Interviewer: The target is a transcriptional repressor from Candidatus Saccharibacteria bacterium.

Target sequence: MSAEHTHKFKKLLTSKGYRVTQARLETFKLLHKPEPQTIKSILEAAQGTVDKVSVYRNLDLFEKLGLIHRVQIGWKYKLELSDEFLDHHHHLSCLKCGRVIDIEDEKHIEHFIAEVSKHYGFVAKQHQFEVSGYCRECKYL

Starting minibinder: NDEDDPEAKGEEGRYASQRRFLYAPMADLRNAILRLLGETDDPRVKRLFAEYQAYAAEVDMGEINEMEDRLEKMEKLFERLLKEHIERKAQ

Here is the predicted structure of the unmutated complex.
Amino acid sequence: MSAEHTHKFKKLLTSKGYRVTQARLETFKLLHKPEPQTIKSILEAAQGTVDKVSVYRNLDLFEKLGLIHRVQIGWKYKLELSDEFLDHHHHLSCLKCGRVIDIEDEKHIEHFIAEVSKHYGFVAKQHQFEVSGYCRECKYL
Amino acid sequence: NDEDDPEAKGEEGRYASQRRFLYAPMADLRNAILRLLGETDDPRVKRLFAEYQAYAAEVDMGEINEMEDRLEKMEKLFERLLKEHIERKAQ
Repeated sequence: MSAEHTHKFKKLLTSKGYRVTQARLETFKLLHKPEPQTIKSILEAAQGTVDKVSVYRNLDLFEKLGLIHRVQIGWKYKLELSDEFLDHHHHLSCLKCGRVIDIEDEKHIEHFIAEVSKHYGFVAKQHQFEVSGYCRECKYL
Repeated sequence: NDEDDPEAKGEEGRYASQRRFLYAPMADLRNAILRLLGETDDPRVKRLFAEYQAYAAEVDMGEINEMEDRLEKMEKLFERLLKEHIERKAQ
């Protein structure tokens, strides 16, 4: 987890009038995964560090502040950090097996979004880029 | 510390966030099961829906023990049944 992301998180919390508690910092650290996570996965990773009630309260707070959002992956949702805190936020998802594949060429996607936003005079605050289909193992059915 | 979080001070507030984060995946699972019920007569899918309905009633009554684990078990069973259904259609 990068020190830049941790610093940005702390500044966001304090700018909104919230304290940077250890429980909030630890919950933020748990969200740094390459793929969107289920709530169960987050709770399992939190064992011994942050109690379940605090995890839920922190996730609720983080969603209110725009730190996390819900991502529809196949038939269910998962949680991930907003784009400004992630290195990986563009995905291919398999409709059959649920595999999520991170798109490595993110700079072209970011550039395209920036250019479209500029062309229309739009201030982009958030985006998601999700392509649904069938992975290598599922495409021959 | 919870001093700046009003939900942390009330008993209802302690579980409100948990319920809010459970209702979305519950709705996703319900809708997914209902779609599969429209495509197959497999009695296992009917039994899964009955299990979901009992679970949802318990969550509405304030049951909080094992809610995440029970939901995950139903989700995994659904995924298995969906994969089997897709494979049967592809034959």

Designer: The structures here are computed models, so every effect on binding is a prediction, not a measurement.

Interviewer: The first mutant changes the binder's Gln18 to Ile and Glu72 to Phe. Gln18, in helix 1, rests on the target's Tyr56, while Glu72, in helix 3, forms a salt bridge with the target's Lys40. What happens?

Designer: It is expected to be a stronger binder and becomes the running best. Ile18 stays against Tyr56, and Phe72 gives up the salt bridge to lie across the target's Ile39, Lys40 and Leu43. An aromatic ring plausibly suits that largely nonpolar patch, though either mutation could be responsible.

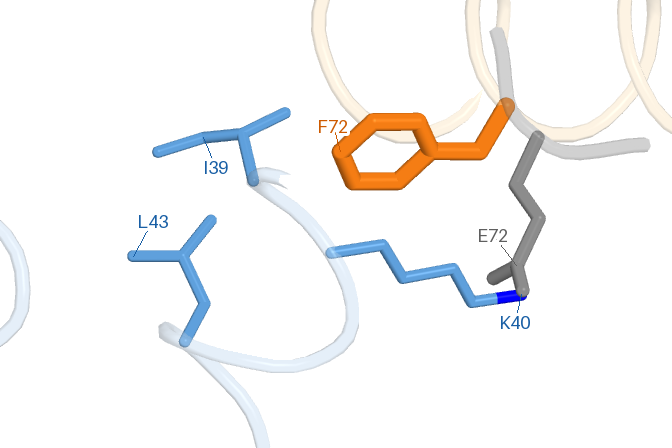
Glu72 to Phe beside the target's Ile39, Lys40 and Leu43, with the old side chain gray, the new one orange and target residues blue. Each close-up shows one of several predicted models, with close polar atoms joined by dashes; a bond that most other predictions lack is treated as absent in the text.

Interviewer: What about Leu29 to Pro? This leucine in the binder's helix 1 leans on the target's Trp75.

Designer: That brings a large predicted loss, and Leu29 stays. The mutant has no reliable modeled position on the target, so I can't describe its contacts. It may miss the leucine's hold on the tryptophan, and proline, lacking a backbone NH, can also disrupt a helix.

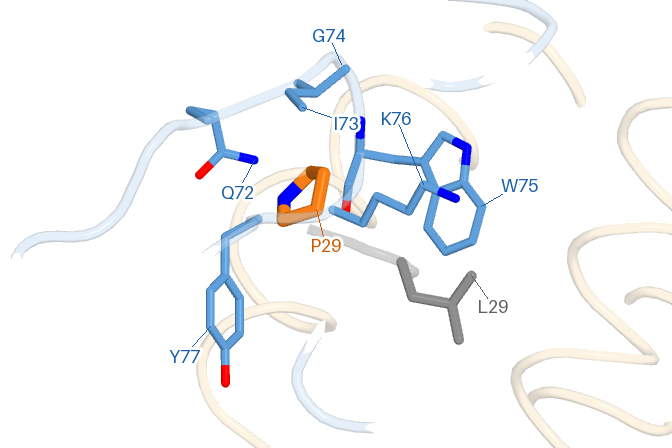
Leu29 to Pro, with the mutant overlaid on the earlier design's pose near target residues Gln72 through Tyr77.

Interviewer: And Ile18 to Met, where the binder's isoleucine touches the target's Tyr56?

Designer: The mutation is predicted to improve binding, so it joins Phe72 in the running best. Met18 keeps Tyr56 and also reaches the target's Lys52. Its longer, flexible side chain probably fits along both the ring and the lysine's hydrocarbon stem.

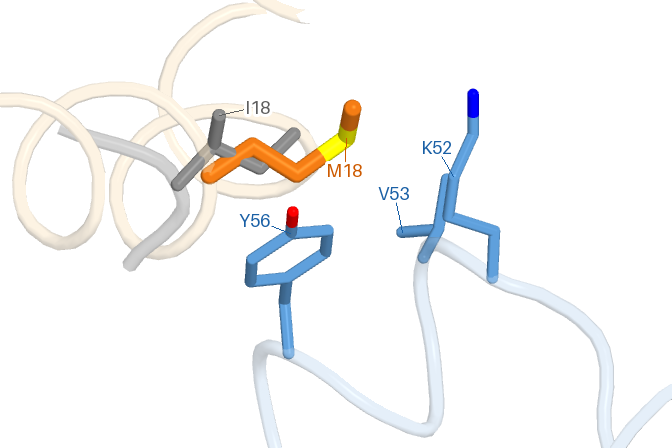
Ile18 to Met beside the target's Lys52, Val53 and Tyr56.

Interviewer: In the running best, the binder's Phe72 sits against the target's Lys40 and Leu43. How does Phe72 to Leu fare?

Designer: It is expected to be a weaker binder, so phenylalanine remains. Leu72 only grazes Lys40 and loses Leu43, and new contacts near the end of helix 3 don't compensate. Being hydrophobic seems insufficient here; the patch probably needs the ring's reach and breadth.

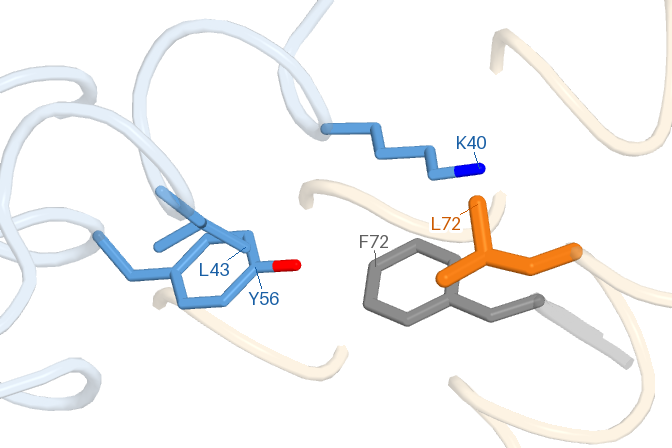
Phe72 to Leu beside the target's Lys40, Leu43 and Tyr56.

Interviewer: The binder's Glu75, in helix 3, lies against the target's Trp75. What does Glu75 to Ile do?

Designer: The predicted loss is large, and the glutamate is kept. Ile75 still touches the tryptophan, so the contacts don't explain it. Perhaps a negative charge matters near the target's Lys76, or the branched isoleucine fits the helix less well.

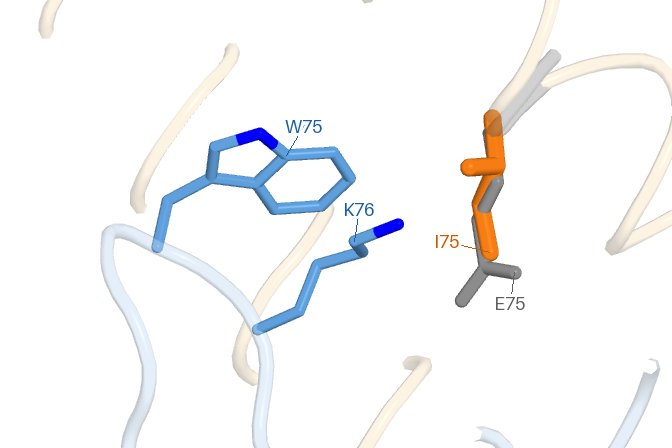
Glu75 to Ile beside the target's Trp75 and Lys76.

Interviewer: Take Pro25 to Asp. The proline is in the binder's helix 1, resting on the target's Tyr77.

Designer: This one is expected to be a much stronger binder and takes over as the running best. Asp25 keeps the contact with Tyr77 and adds a hydrogen bond to it. Meanwhile the binder's Glu75 replaces its Glu79 in a salt bridge with the target's Lys76. The hydrogen bond may help, but the benefit could come mainly from relieving the helix of a proline.

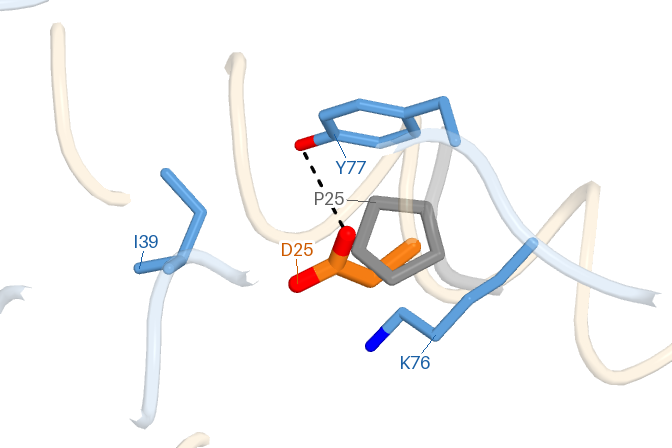
Pro25 to Asp beside the target's Ile39, Lys76 and Tyr77.

Interviewer: Glu68, in the binder's helix 3, lies against the target's Lys52 and Tyr56, with a salt bridge to the lysine and a hydrogen bond to the tyrosine. What comes of Glu68 to Gln?

Designer: It is predicted to impair binding and isn't carried forward. Gln68 hydrogen-bonds to both residues, but the salt bridge is gone, and the binder's Phe72 slips off the target's Leu43. Since glutamine is nearly the same shape, the missing charge is the likely cause.

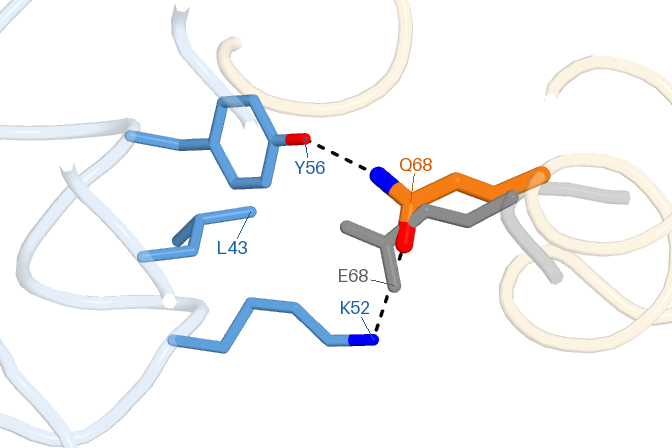
Glu68 to Gln beside the target's Leu43, Lys52 and Tyr56.

Interviewer: How about Ser17 to Pro? The serine, in the binder's helix 1, touches the target's Tyr56, Arg57 and Asp60 and hydrogen-bonds to the aspartate.

Designer: Predicted binding is about the same, so the running best keeps its serine. Pro17 touches the same residues without the hydrogen bond, suggesting that bond is dispensable. Proline is often tolerated near the start of a helix, which may apply here.

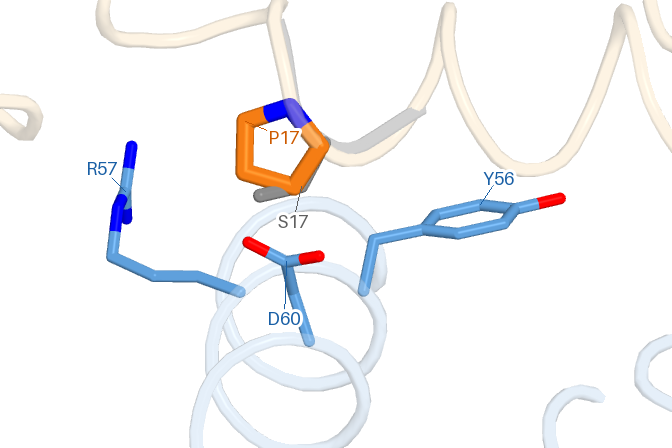
Ser17 to Pro beside the target's Tyr56, Arg57 and Asp60.

Interviewer: Another mutant pairs Tyr15 to Ile with Phe21 to Ile. The binder's Tyr15, in a loop, touches the target's Val53. Its Phe21, in helix 1, nestles among the target's Ile39, Tyr56, Leu59 and Asp60.

Designer: Together they give a predicted loss, and both aromatics stay. Ile15 has no lasting contact with the target, while Ile21 keeps Ile39 and Tyr56 but falls short of Leu59 and Asp60. The binder's Asp25 also loses its hydrogen bond to the target's Tyr77. Smaller side chains probably leave these surfaces less well covered, but I can't divide the effect between them.

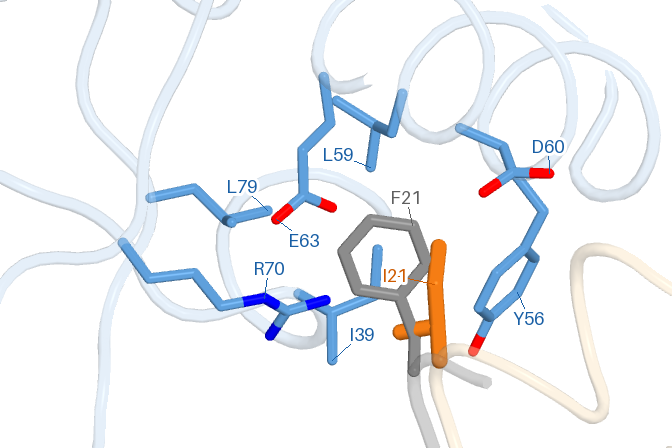
Phe21 to Ile among target residues including Ile39, Tyr56, Leu59 and Asp60.

Interviewer: Near the end of the binder's helix 3, Lys89 touches the target's Leu141. Does Lys89 to Ala matter?

Designer: No real change in binding is predicted, and the running best stands. Ala89 makes no persistent contact, so the lysine's touch at this edge probably contributes little.

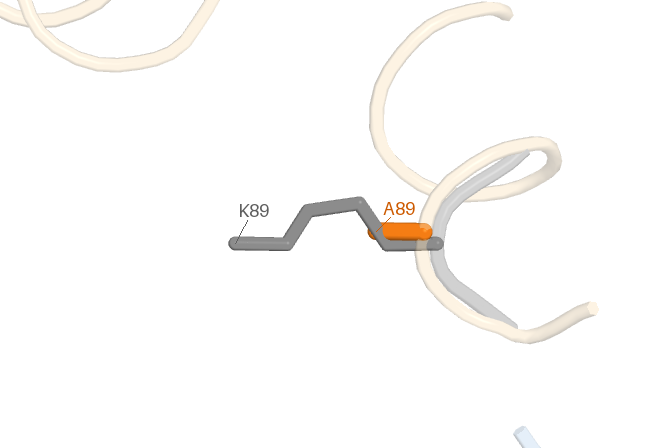
Lys89 to Ala, with the old binder overlaid on the new pose and no target residue near enough to draw.

Interviewer: And Met61 to Gly, in the binder's helix 2? The methionine has no regular contact with the target.

Designer: The prediction is essentially unchanged, and Met61 is retained. Glycine doesn't engage the target either. It can loosen a helix, but any such cost doesn't show in the predicted binding.

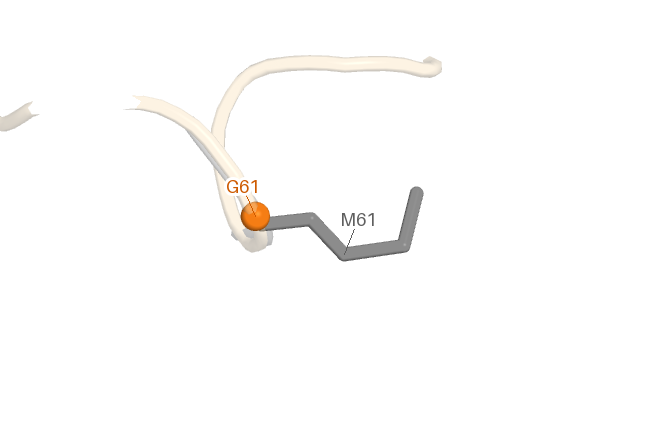
Met61 to Gly, with no target residue close enough to show.

Interviewer: In the binder's N-terminal loop, consider Glu3 to Pro with Asp5 to Glu. Glu3 has no stable partner, and Asp5 just brushes the target's Arg24.

Designer: Binding is expected to stay much as it is, so neither is adopted. Pro3 now rests on the target's Arg19 and Glu5 on its Arg57, while the binder's distant contacts with the target's Lys96 and Leu141 thin out. The loop may be flexible enough to change partners at little gain or cost.

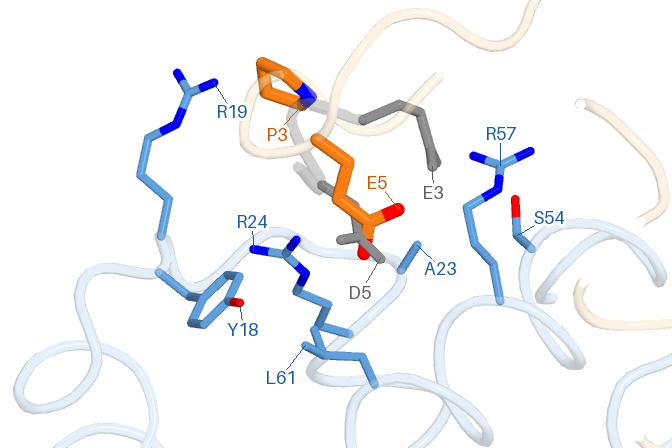
Glu3 to Pro and Asp5 to Glu near target residues including Arg19, Arg24 and Arg57.

Interviewer: In that same loop, what about Asn1 to Lys with Asp4 to Glu? Asn1 has no consistent contact, and Asp4 forms salt bridges with the target's Arg19 and Arg24.

Designer: The mutant comes out about level in predicted binding, leaving the running best in place. Lys1 skims the target's Gly17 and Glu4 lets go of the arginines, but the binder's Asp2 steps in, hydrogen-bonding to the backbone of Arg19 and forming a salt bridge with Arg24. One acidic residue can apparently cover for another.

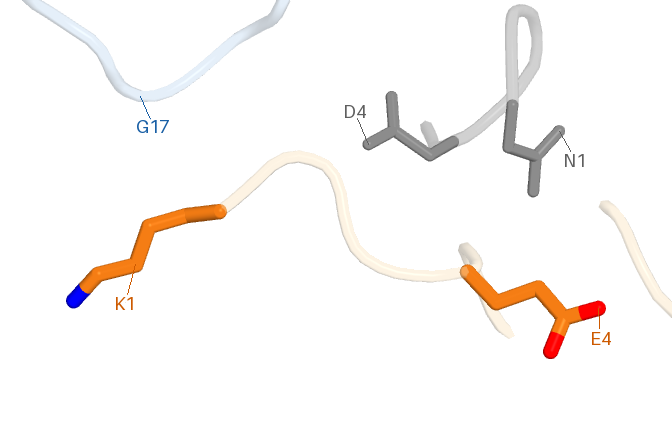
Asn1 to Lys and Asp4 to Glu, with the old binder overlaid on the new pose, near the target's Gly17.

Interviewer: Glu12 is a binder loop residue with no settled target contact. What does Glu12 to Asp do?

Designer: It is predicted to be neutral and isn't taken up. Asp12 also stays clear of the target and carries the same charge, so the shortening probably matters little.

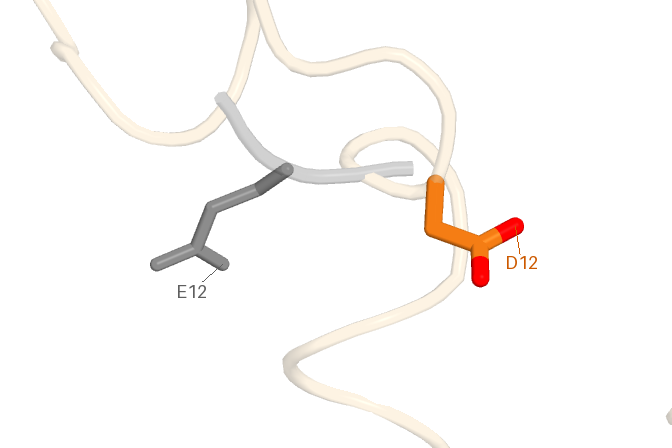
Glu12 to Asp, with the old binder overlaid on the new pose and no target residue within drawing range.

Interviewer: Back at the binder's Leu29, which leans on the target's Trp75, what about Leu29 to Asn?

Designer: It is predicted to impair binding severely, so leucine stays. Asn29 doesn't hold on to Trp75, and the binder's Ala24 and Asp25 lose the target's Tyr77, although other contacts form nearby. Asparagine and proline both lack leucine's large nonpolar side chain and suit helices less well, so packing, helix stability or both may explain their results.

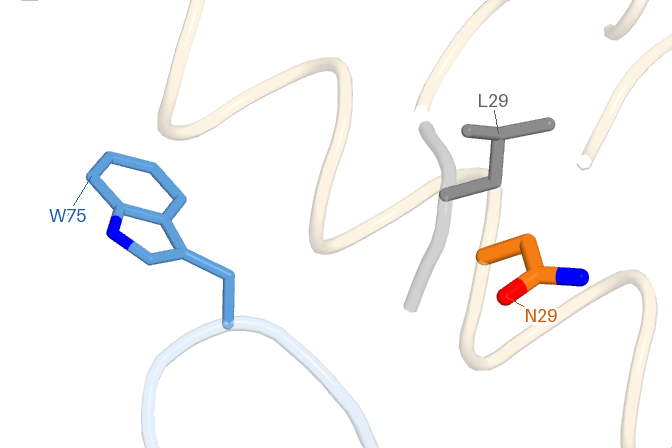
Leu29 to Asn beside the target's Trp75.

Interviewer: What about Asp25 to Thr with Leu82 to Gln? The binder's Asp25 touches and hydrogen-bonds to the target's Tyr77, while Leu82, in helix 3, lightly contacts the target's Trp75 and Lys96.

Designer: The pair makes no appreciable predicted difference, and the running best is unchanged. Thr25 only grazes Tyr77, without the hydrogen bond, and Gln82 brushes Trp75. That suggests the earlier predicted gain at position 25 owes more to removing proline than to the hydrogen bond, though the second mutation clouds the comparison.

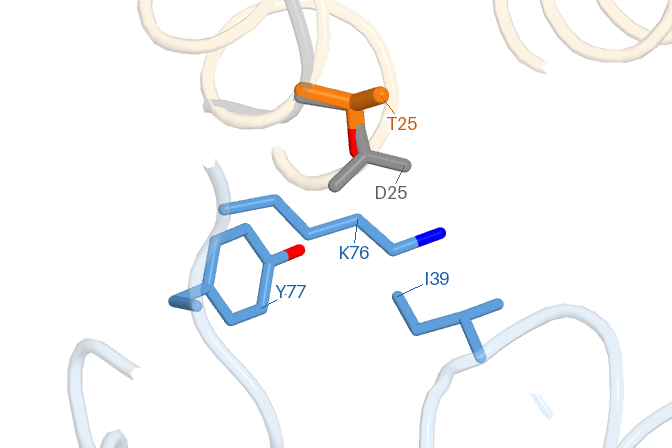
Asp25 to Thr beside the target's Ile39, Lys76 and Tyr77.

Interviewer: Which design is best overall?

Designer: The one carrying Gln18 to Met, Pro25 to Asp and Glu72 to Phe. It is expected to be a much stronger binder than the starting design, and its interface is modeled with confidence.

Final sequence: NDEDDPEAKGEEGRYASMRRFLYADMADLRNAILRLLGETDDPRVKRLFAEYQAYAAEVDMGEINEMEDRLFKMEKLFERLLKEHIERKAQ

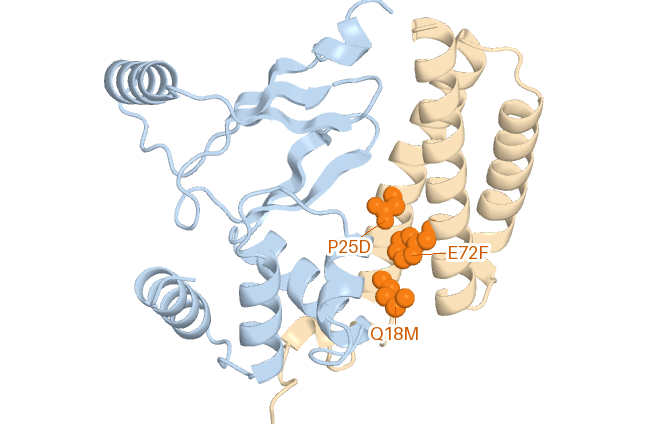
The whole final complex, with the target pale blue, the binder pale orange and the side chains that differ from the start as orange spheres.

Interviewer: So what does this target want from a binder?

Designer: The predictions favor an interface carried by the binder's helices 1 and 3. Against the target's helical surface, they favor a long, flexible, nonpolar residue at binder position 18 to span Lys52 and Tyr56, an acid at 68 to pair with Lys52, and an aromatic ring at 72 to cover Lys40 and Leu43. The binder's Tyr15 and Phe21 look worth keeping, though they are only changed together.

Around the target's Trp75, Lys76 and Tyr77, they favor leucine at binder position 29, glutamate at 75, and a small polar residue such as aspartate at 25. The binder's N-terminal loop and positions 17, 61 and 89 appear more forgiving. The choices to avoid, on these predictions, are proline at 25 or 29, asparagine at 29, isoleucine at 75, losing the charge at 68 and shrinking the aromatics that face the target.